# Design review: a minibinder against a bacterial ester cyclase

Target, a bacterial ester cyclase: MAESNEERVRSANDEIIGNGNLDVVDQIFSSDYVVHTGDKDYKGTQFVRRFVNQLRSAIPDIRVGEVEILMQKDDTITWQRTLSGTHQASMMGIPPSGKSVEWRDILVTRFDGEQIIEEWAVSDLAGQLLLKLPPA

Starting design, a 66-residue minibinder: MTIEELMKLSDEELFRYVKELGEFKHHFETIKEIAKGGSEEHLELVLIFIYIAQEYIMKDFNKKFQ

Modelled complex:
Amino acid sequence: MAESNEERVRSANDEIIGNGNLDVVDQIFSSDYVVHTGDKDYKGTQFVRRFVNQLRSAIPDIRVGEVEILMQKDDTITWQRTLSGTHQASMMGIPPSGKSVEWRDILVTRFDGEQIIEEWAVSDLAGQLLLKLPPA
Amino acid sequence: MTIEELMKLSDEELFRYVKELGEFKHHFETIKEIAKGGSEEHLELVLIFIYIAQEYIMKDFNKKFQ
């Protein structure tokens, strides 16, 4: 039986973010991939690699907590994840606090067949990183 | 608020509604409630709320970090 889109989302989180396995990125993501983050769109699987490398470099003990499916409709899946770790290096221009952080992402992921081709993402990461900094 | 009520709002009114939710936790909980509907209209509203939350977070980050 073919893997469901829910299973694909969970597997991508475990392998790419949890294990840092970037060898599977071209299998999971379309070469035409785009993600909408509000400020600008990011394109291609090299963006996925850069983002994960930056994230794991700044938060090297990153863990994927809960992955919750919110809605499935046709080729799209709406889901959220909880992520945690220790902020050890500059990210998004925010200096490291050295403290434990936890944040949530909500995504809408659109599949083309077995591959992720488009996403809309919103993240609480920047806010949570800033909260851990000492007062000015 | 029902999906029908939210879909009747202008873009400006919808932005104000989402901004008035305040903390990011409330944005997430609102998106989760909308998603329970499971229809194409609910997906469209989820995408609108994600867009507005992205704008809100960017403005809040720039205010606090600068």

The site lay mainly across the target's β-strands, where Leu70, Met71, Ile106, Val108, Trp120 and Val122 formed a hydrophobic surface. Around it the target presented the charged Glu68 and Arg104, a loop carrying Gly38 and Asp39, and a second nonpolar patch at Ile94, Ala126 and Leu130. The binder met this site with its third and fourth helices.

All structures and binding outcomes described here came from computation, not from experiment. Each mutant was built on and compared with the working design, meaning the best variant up to that point.

## Helices 3 and 4 against the strands

Ala53→Phe was predicted to impair binding. The alanine, on helix 4, had only grazed the target's Val122. Phenylalanine packed against that valine, and the binder's Leu43 also reached the target's Lys73. These added contacts did not explain the loss, although fitting a large ring there may have carried a steric cost.

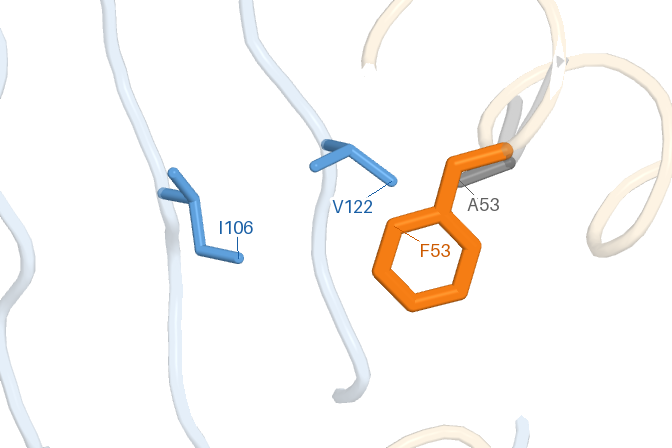
Ala53→Phe beside the target's Ile106 and Val122, with the old side chain in gray, the new one in orange and target residues in blue. Here and below, any dashes link polar atoms that lie close in one sampled model; the discussion ignores those that don't recur across predictions.

Leu43→Phe severely impaired predicted binding. Leucine, early in helix 4, had rested on the target's Met71, whereas the mutant could not be placed reliably on the target. Since both side chains are hydrophobic, the size or rigid shape of the ring was the likelier problem.

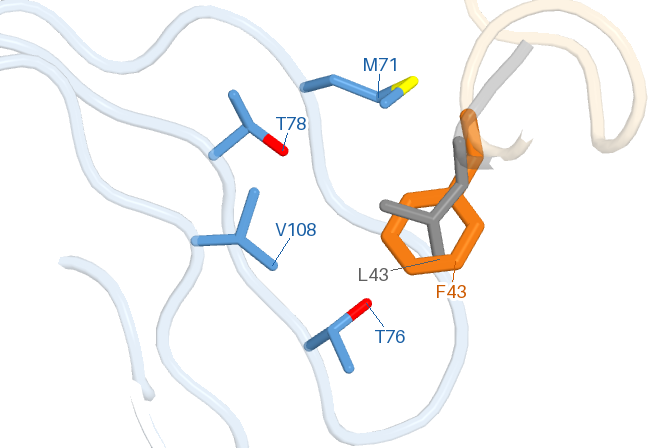
Leu43→Phe with the target's Met71, Thr76, Thr78 and Val108.

On helix 3, Phe28→Lys was expected to impair binding greatly. The ring had lain against the target's Arg104, Asp105 and Ile106, and no dependable bound arrangement emerged with lysine. Giving up aromatic packing while bringing a positive charge toward the arginine may have been more than the starting interface could absorb.

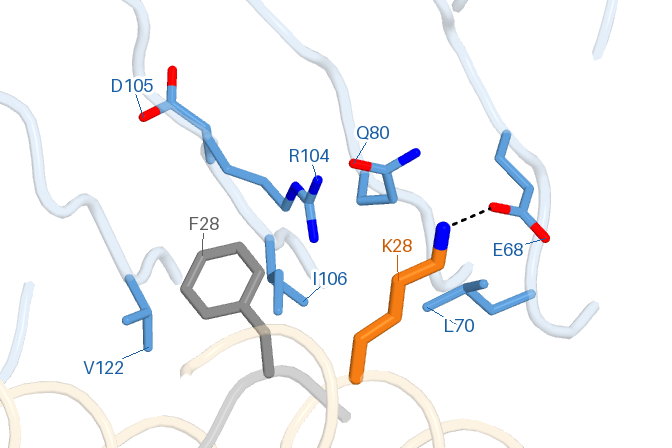
Phe28→Lys among target residues including Arg104, Asp105 and Ile106.

A large predicted impairment also followed Gln54→Arg. From helix 4, glutamine had hydrogen-bonded to the target's backbone at His36, Gly38 and Ala121 and packed against its Thr37, Gly38 and Val122. The mutant's position on the target was uncertain, but a longer, charged side chain plausibly fitted poorly so close to the main chain.

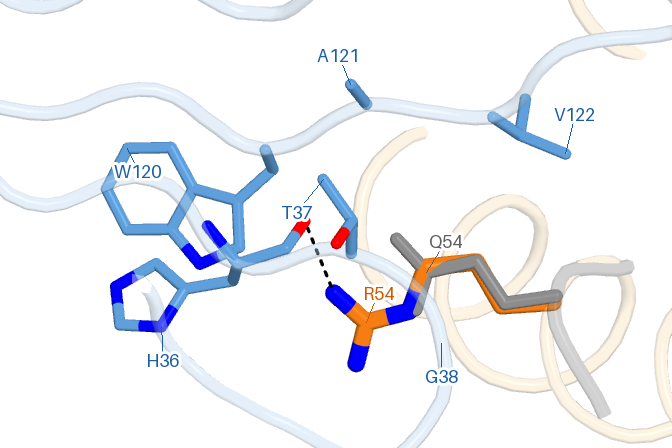
Gln54→Arg with the target's His36 to Gly38 and Trp120 to Val122.

The double mutant Leu43→Val/Ile50→Met sharply impaired modelled binding, leaving the starting sequence as the working design. Leu43 had touched the target's Met71 and Ile50 its Val122, and the mutant gave no trustworthy complex. Valine shortened one helix 4 side chain while methionine made the other longer and more flexible. Either change, or both, could have been responsible.

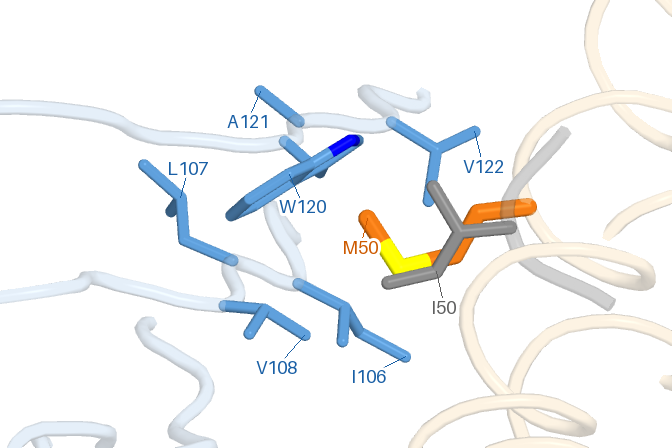
The Ile50→Met mutation with the target's Ile106 to Val108 and Trp120 to Val122.

## Helix 4 and the target's Gly38–Asp39 loop

Tyr51→Arg was predicted to improve binding and entered the working design. Tyrosine had made no persistent contact, whereas arginine lay against the target's Gly38. Elsewhere, the binder's Leu43 reached the target's Val108 and its Ile50 reached the target's Trp120 and Ala121, while its Gln54 lost the backbone hydrogen bonds. The helix may have settled differently, with broader packing outweighing the lost bonds.

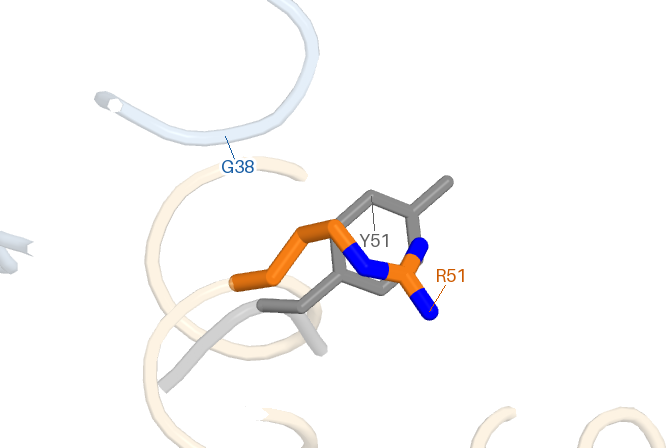
Tyr51→Arg beside the target's Gly38.

With Leu43→Tyr/Glu55→Tyr, computed binding was heavily impaired. Leu43 had been packing against the target's Met71, Thr76 and Val108. Glu55 had touched the target's Gly38 and Asp39, bonding to the aspartate's backbone despite their like charges. No reliable placement was obtained for the mutant. An aromatic ring at position 43 was a reasonable suspect, given the phenylalanine result, but the two mutations were not separated.

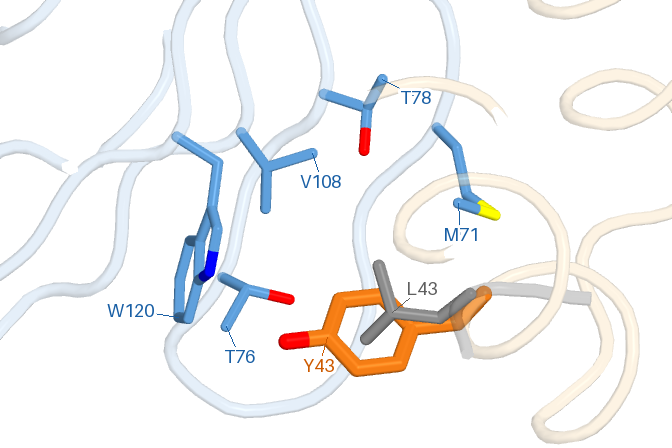
The Leu43→Tyr mutation with the target's Met71, Thr76, Thr78, Val108 and Trp120.

Glu55→Asn/Phe65→Leu improved predicted binding, and both mutations were carried forward. Asparagine kept the loop packing and the backbone bond, removed a negative charge beside the target's Asp39, and added a hydrogen bond to that residue. The binder's Arg51 also formed a salt bridge with the same aspartate.

At the end of helix 4, Phe65 had covered the target's Gly93, Ile94, Pro95 and Leu130, a region that leucine only brushed. Relief of charge repulsion was an appealing explanation for the gain, though neither mutation could be credited alone.

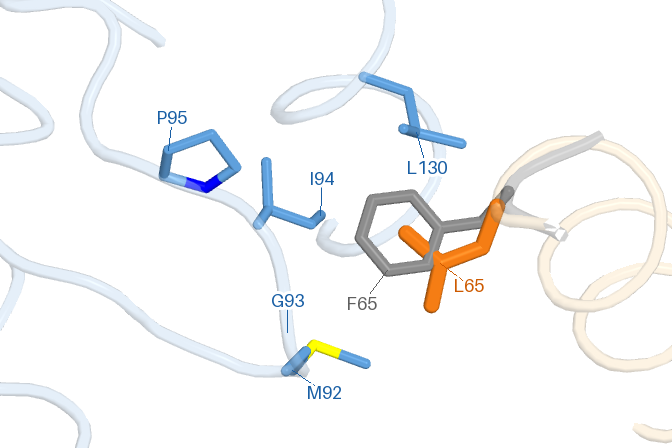
The Phe65→Leu mutation with the target's Met92 to Pro95 and Leu130.

## Helix 4 over the nonpolar patches

Leu47→Lys was predicted to improve binding greatly and joined the working design. Like leucine, lysine packed against the target's Val108 and Trp120, and it made no salt bridge. On helix 3, Phe24 gained the target's Arg104 and Ile106, while Phe28 exchanged the target's Asp105, Val122 and Ser123 for Gln80. A long, unbranched side chain may have let the binder seat better, although the local contacts did not explain the size of the gain.

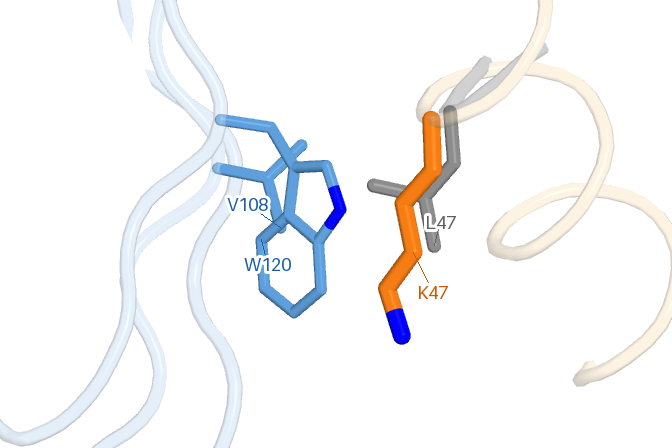
Leu47→Lys against the target's Val108 and Trp120.

Phe61→Leu left predicted binding about the same and was not kept. Leucine preserved the packing against the target's Ile94, Ala126 and Leu130, while both it and the binder's Met58 lost touch with the target's Met92. A smaller hydrophobic side chain was apparently enough for this patch.

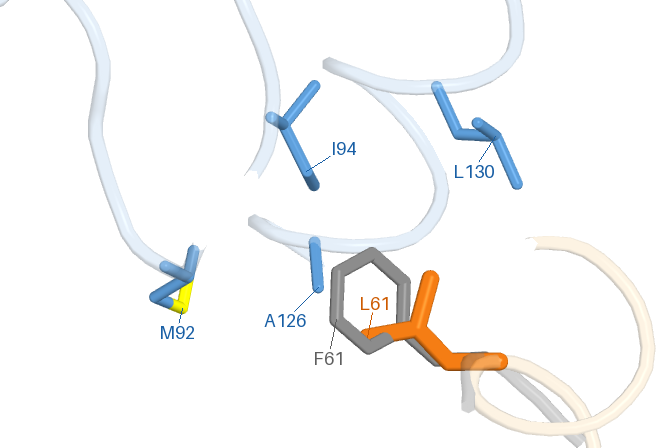
Phe61→Leu with the target's Met92, Ile94, Ala126 and Leu130.

## Helix 3 near the target's Asp124

Phe24→Leu strongly impaired modelled binding. Phenylalanine had spanned the target's Arg104, Ile106, Val122, Ser123 and Asp124, of which leucine retained only Asp124. The binder's Phe28 moved from the target's Gln80 to its Val122. The target's Arg104 gained a salt bridge with the binder's Glu29 but also came close to the binder's like-charged Lys32. Lost packing, this rearrangement or both might have contributed.

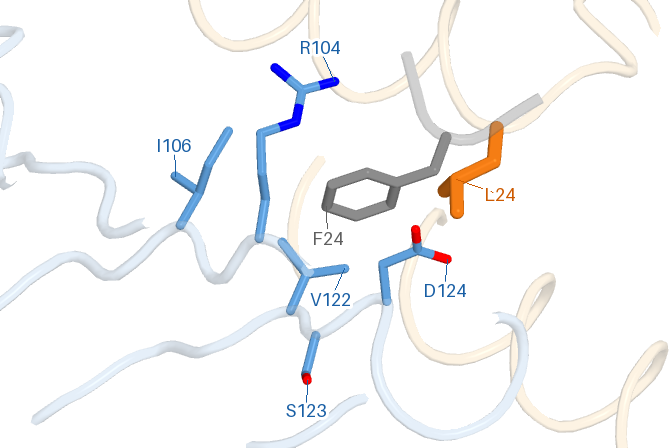
Phe24→Leu with the target's Arg104, Ile106 and Val122 to Asp124.

Phe24→Val/Glu40→Tyr made little difference to predicted binding, and the working design stood. Valine likewise touched only the target's Asp124, while the binder's Phe28 left the target's Gln80 for its Asp105, Val122 and Ser123. On helix 4, tyrosine kept the contact with the target's Lys73 and replaced an unfavorable charge pairing at its Asp74 with packing and a hydrogen bond. This may have offset a cost at position 24, or valine may simply have been tolerated.

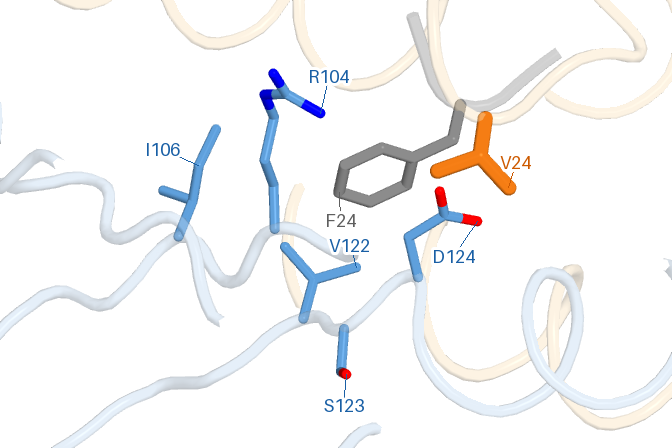
The Phe24→Val mutation with the target's Arg104, Ile106 and Val122 to Asp124.

## The middle of helix 4

Computed binding was essentially unchanged by Arg51→Glu, which was not adopted. Glutamate gave up the salt bridge to the target's Asp39 and sat near its like-charged Asp41, but packed against its His36, Gly38 and Trp120. The binder's Gln54 lost contact with the target's Gly38, and the binder's Asn55 lost its backbone bond. Tolerance of a charge reversal suggested that the salt bridge was dispensable.

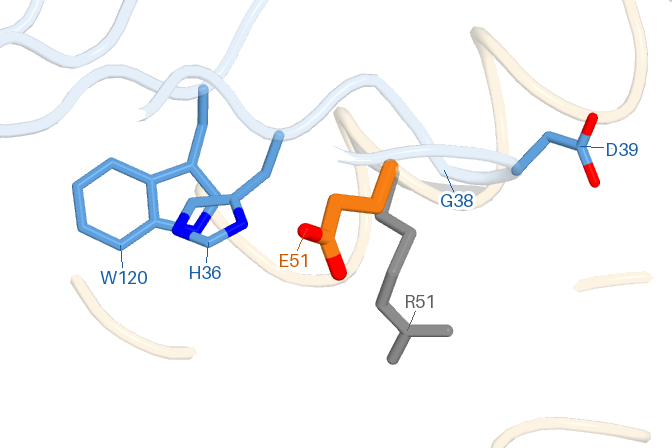
Arg51→Glu with the target's His36, Gly38, Asp39 and Trp120.

Ile50→Tyr was predicted to impair binding severely. Isoleucine had sat on the target's Trp120, Ala121 and Val122. Tyrosine kept these, extended to the target's Ile106, Leu107 and Val108, and hydrogen-bonded to the backbone of Leu107. However, the binder's Ala35, Lys47 and Arg51 lost their respective interactions with the target's Met71, Val108 and Asp39. The bulky ring probably gained its contacts at the expense of the surrounding fit.

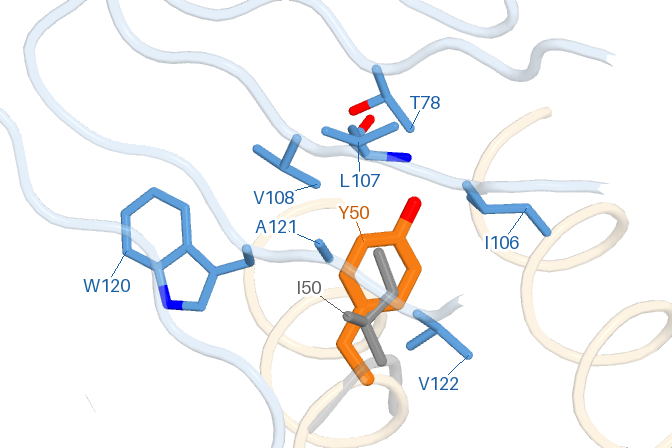
Ile50→Tyr with the target's Thr78, Ile106 to Val108 and Trp120 to Val122.

## Helix 3 over the target's Arg104 and Ile106

Phe24→Pro was roughly neutral for predicted binding and was not retained. Proline touched only the target's Asp124, and the binder's Phe28 again traded the target's Gln80 for its Asp105, Val122 and Ser123. Loss of the ring alone therefore could not explain the leucine result. The fuller shift of Phe28, seen with both proline and valine, may have compensated.

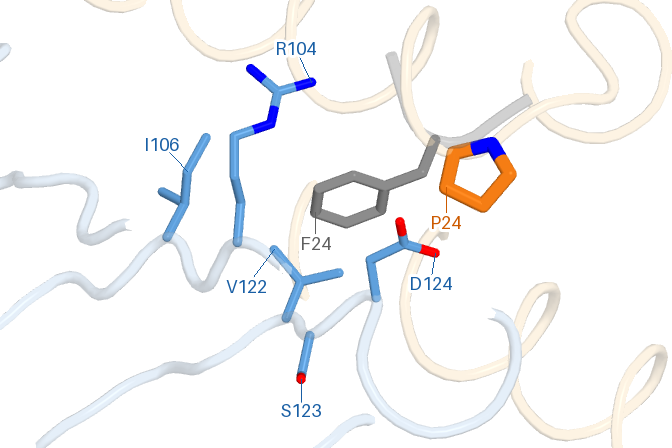
Phe24→Pro with the target's Arg104, Ile106 and Val122 to Asp124.

Phe28→Lys, now made in the current working design, had no clear effect on modelled binding and was not kept. Lysine lost the ring's contact with the target's Gln80 but still packed against its Ile106 and like-charged Arg104. The same mutation had been very damaging in the starting design, so the intervening mutations may have made the interface less dependent on this ring.

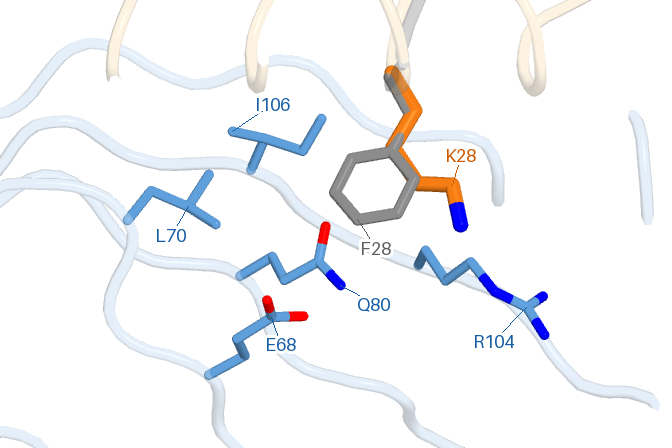
Phe28→Lys with the target's Glu68, Leu70, Gln80, Arg104 and Ile106.

## The strands around the target's Val108 and Met71

After Lys47→Met, predicted binding held about level, and lysine stayed. Methionine lay against the same target residues, Val108 and Trp120, and the binder's Leu43 also reached that valine. An uncharged chain serving equally well suggested that lysine's advantage over leucine came from shape or flexibility rather than charge.

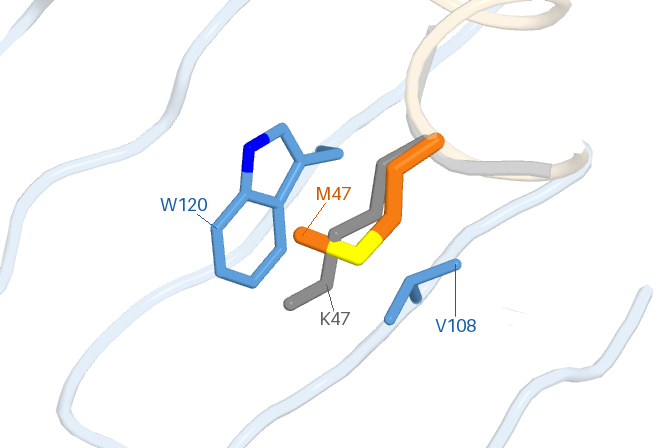
Lys47→Met against the target's Val108 and Trp120.

In the binder's loop between helices 3 and 4, Gly38→Ile was expected to impair binding. Glycine had made glancing contact with the target's Met71 and Lys73. Isoleucine only skimmed the latter, and the binder's Ala35 came away from the target's Leu70 and Met71. A β-branched residue may have distorted a turn that positioned the end of helix 3.

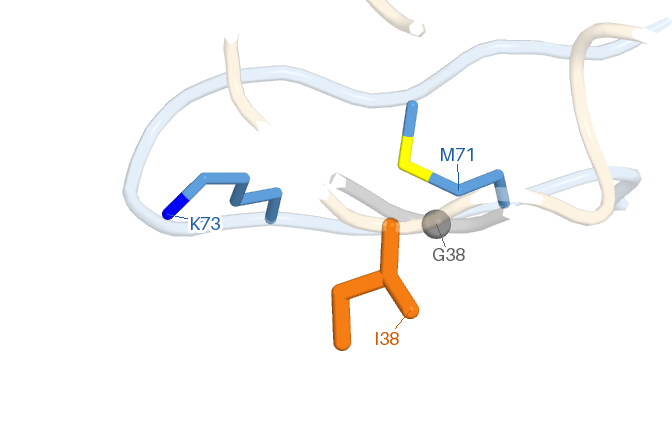
The binder's Gly38→Ile mutation near the target's Met71 and Lys73.

Ala35→Glu greatly impaired predicted binding. Alanine, on helix 3, had fitted against the target's Leu70 and Met71. Glutamate kept Met71, lost Leu70 and hydrogen-bonded to the target's Thr78, while the binder's Leu43 gained the target's Val108. The new bond probably could not repay the cost of pressing a larger, charged group against a mostly nonpolar surface.

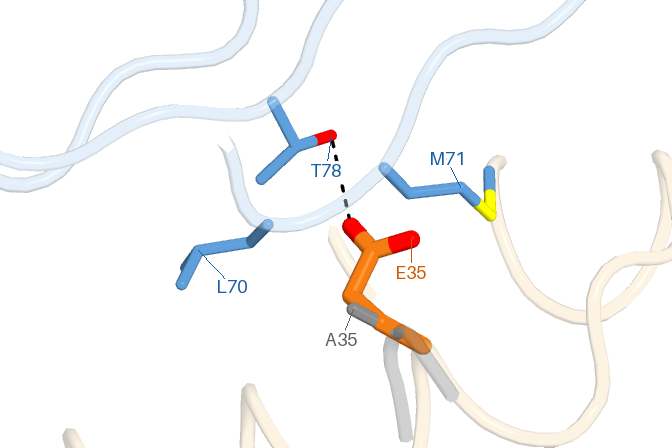
Ala35→Glu with the target's Leu70, Met71 and Thr78.

## The whole interface

The highest-ranked variant carried Leu47→Lys/Tyr51→Arg/Glu55→Asn/Phe65→Leu and was predicted to bind far better than the starting design, with a confidently modelled interface.

Its sequence: MTIEELMKLSDEELFRYVKELGEFKHHFETIKEIAKGGSEEHLELVKIFIRIAQNYIMKDFNKKLQ

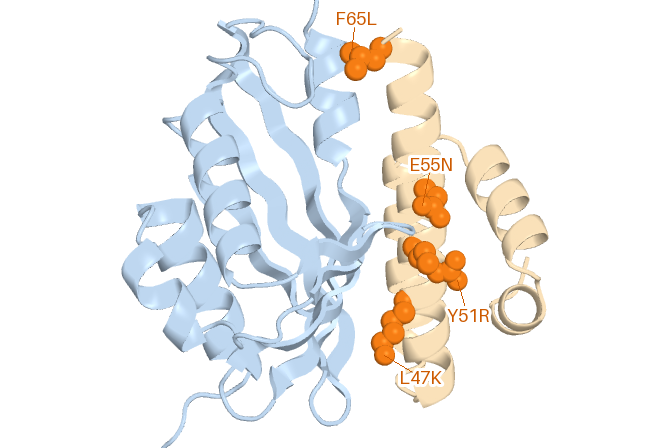
The final complex, with the target in pale blue, the binder in pale orange and the side chains that differ from the start as orange spheres.

The predictions favored a close fit of modestly sized side chains on the target's strands. On the binder, that meant a small alanine at 35 against the target's Leu70 and Met71, leucine at 43 beside it, isoleucine at 50 over the target's Trp120 to Val122, and glutamine rather than arginine at 54. Position 47 did best with a long, unbranched lysine or methionine across the target's Val108 and Trp120.

Toward the edges, the predictions favored arginine over tyrosine at binder position 51, with glutamate later doing about as well, and a neutral asparagine at 55 together with leucine at 65. Position 61 accepted either phenylalanine or leucine. Phenylalanine remained a sound choice at 24 and 28, where tolerance depended on the replacement or the surrounding sequence. The binder's Ile31 packed against the target's Ile106 and its Lys32 paired with the target's Glu68, but neither was varied.

The changes to avoid, by these predictions, were aromatic rings at binder positions 43, 50 and 53, leucine at 24, glutamate at 35 and isoleucine in place of the loop glycine at 38. Extra contacts from a larger side chain were a poor guide to predicted binding, especially when neighboring residues lost theirs.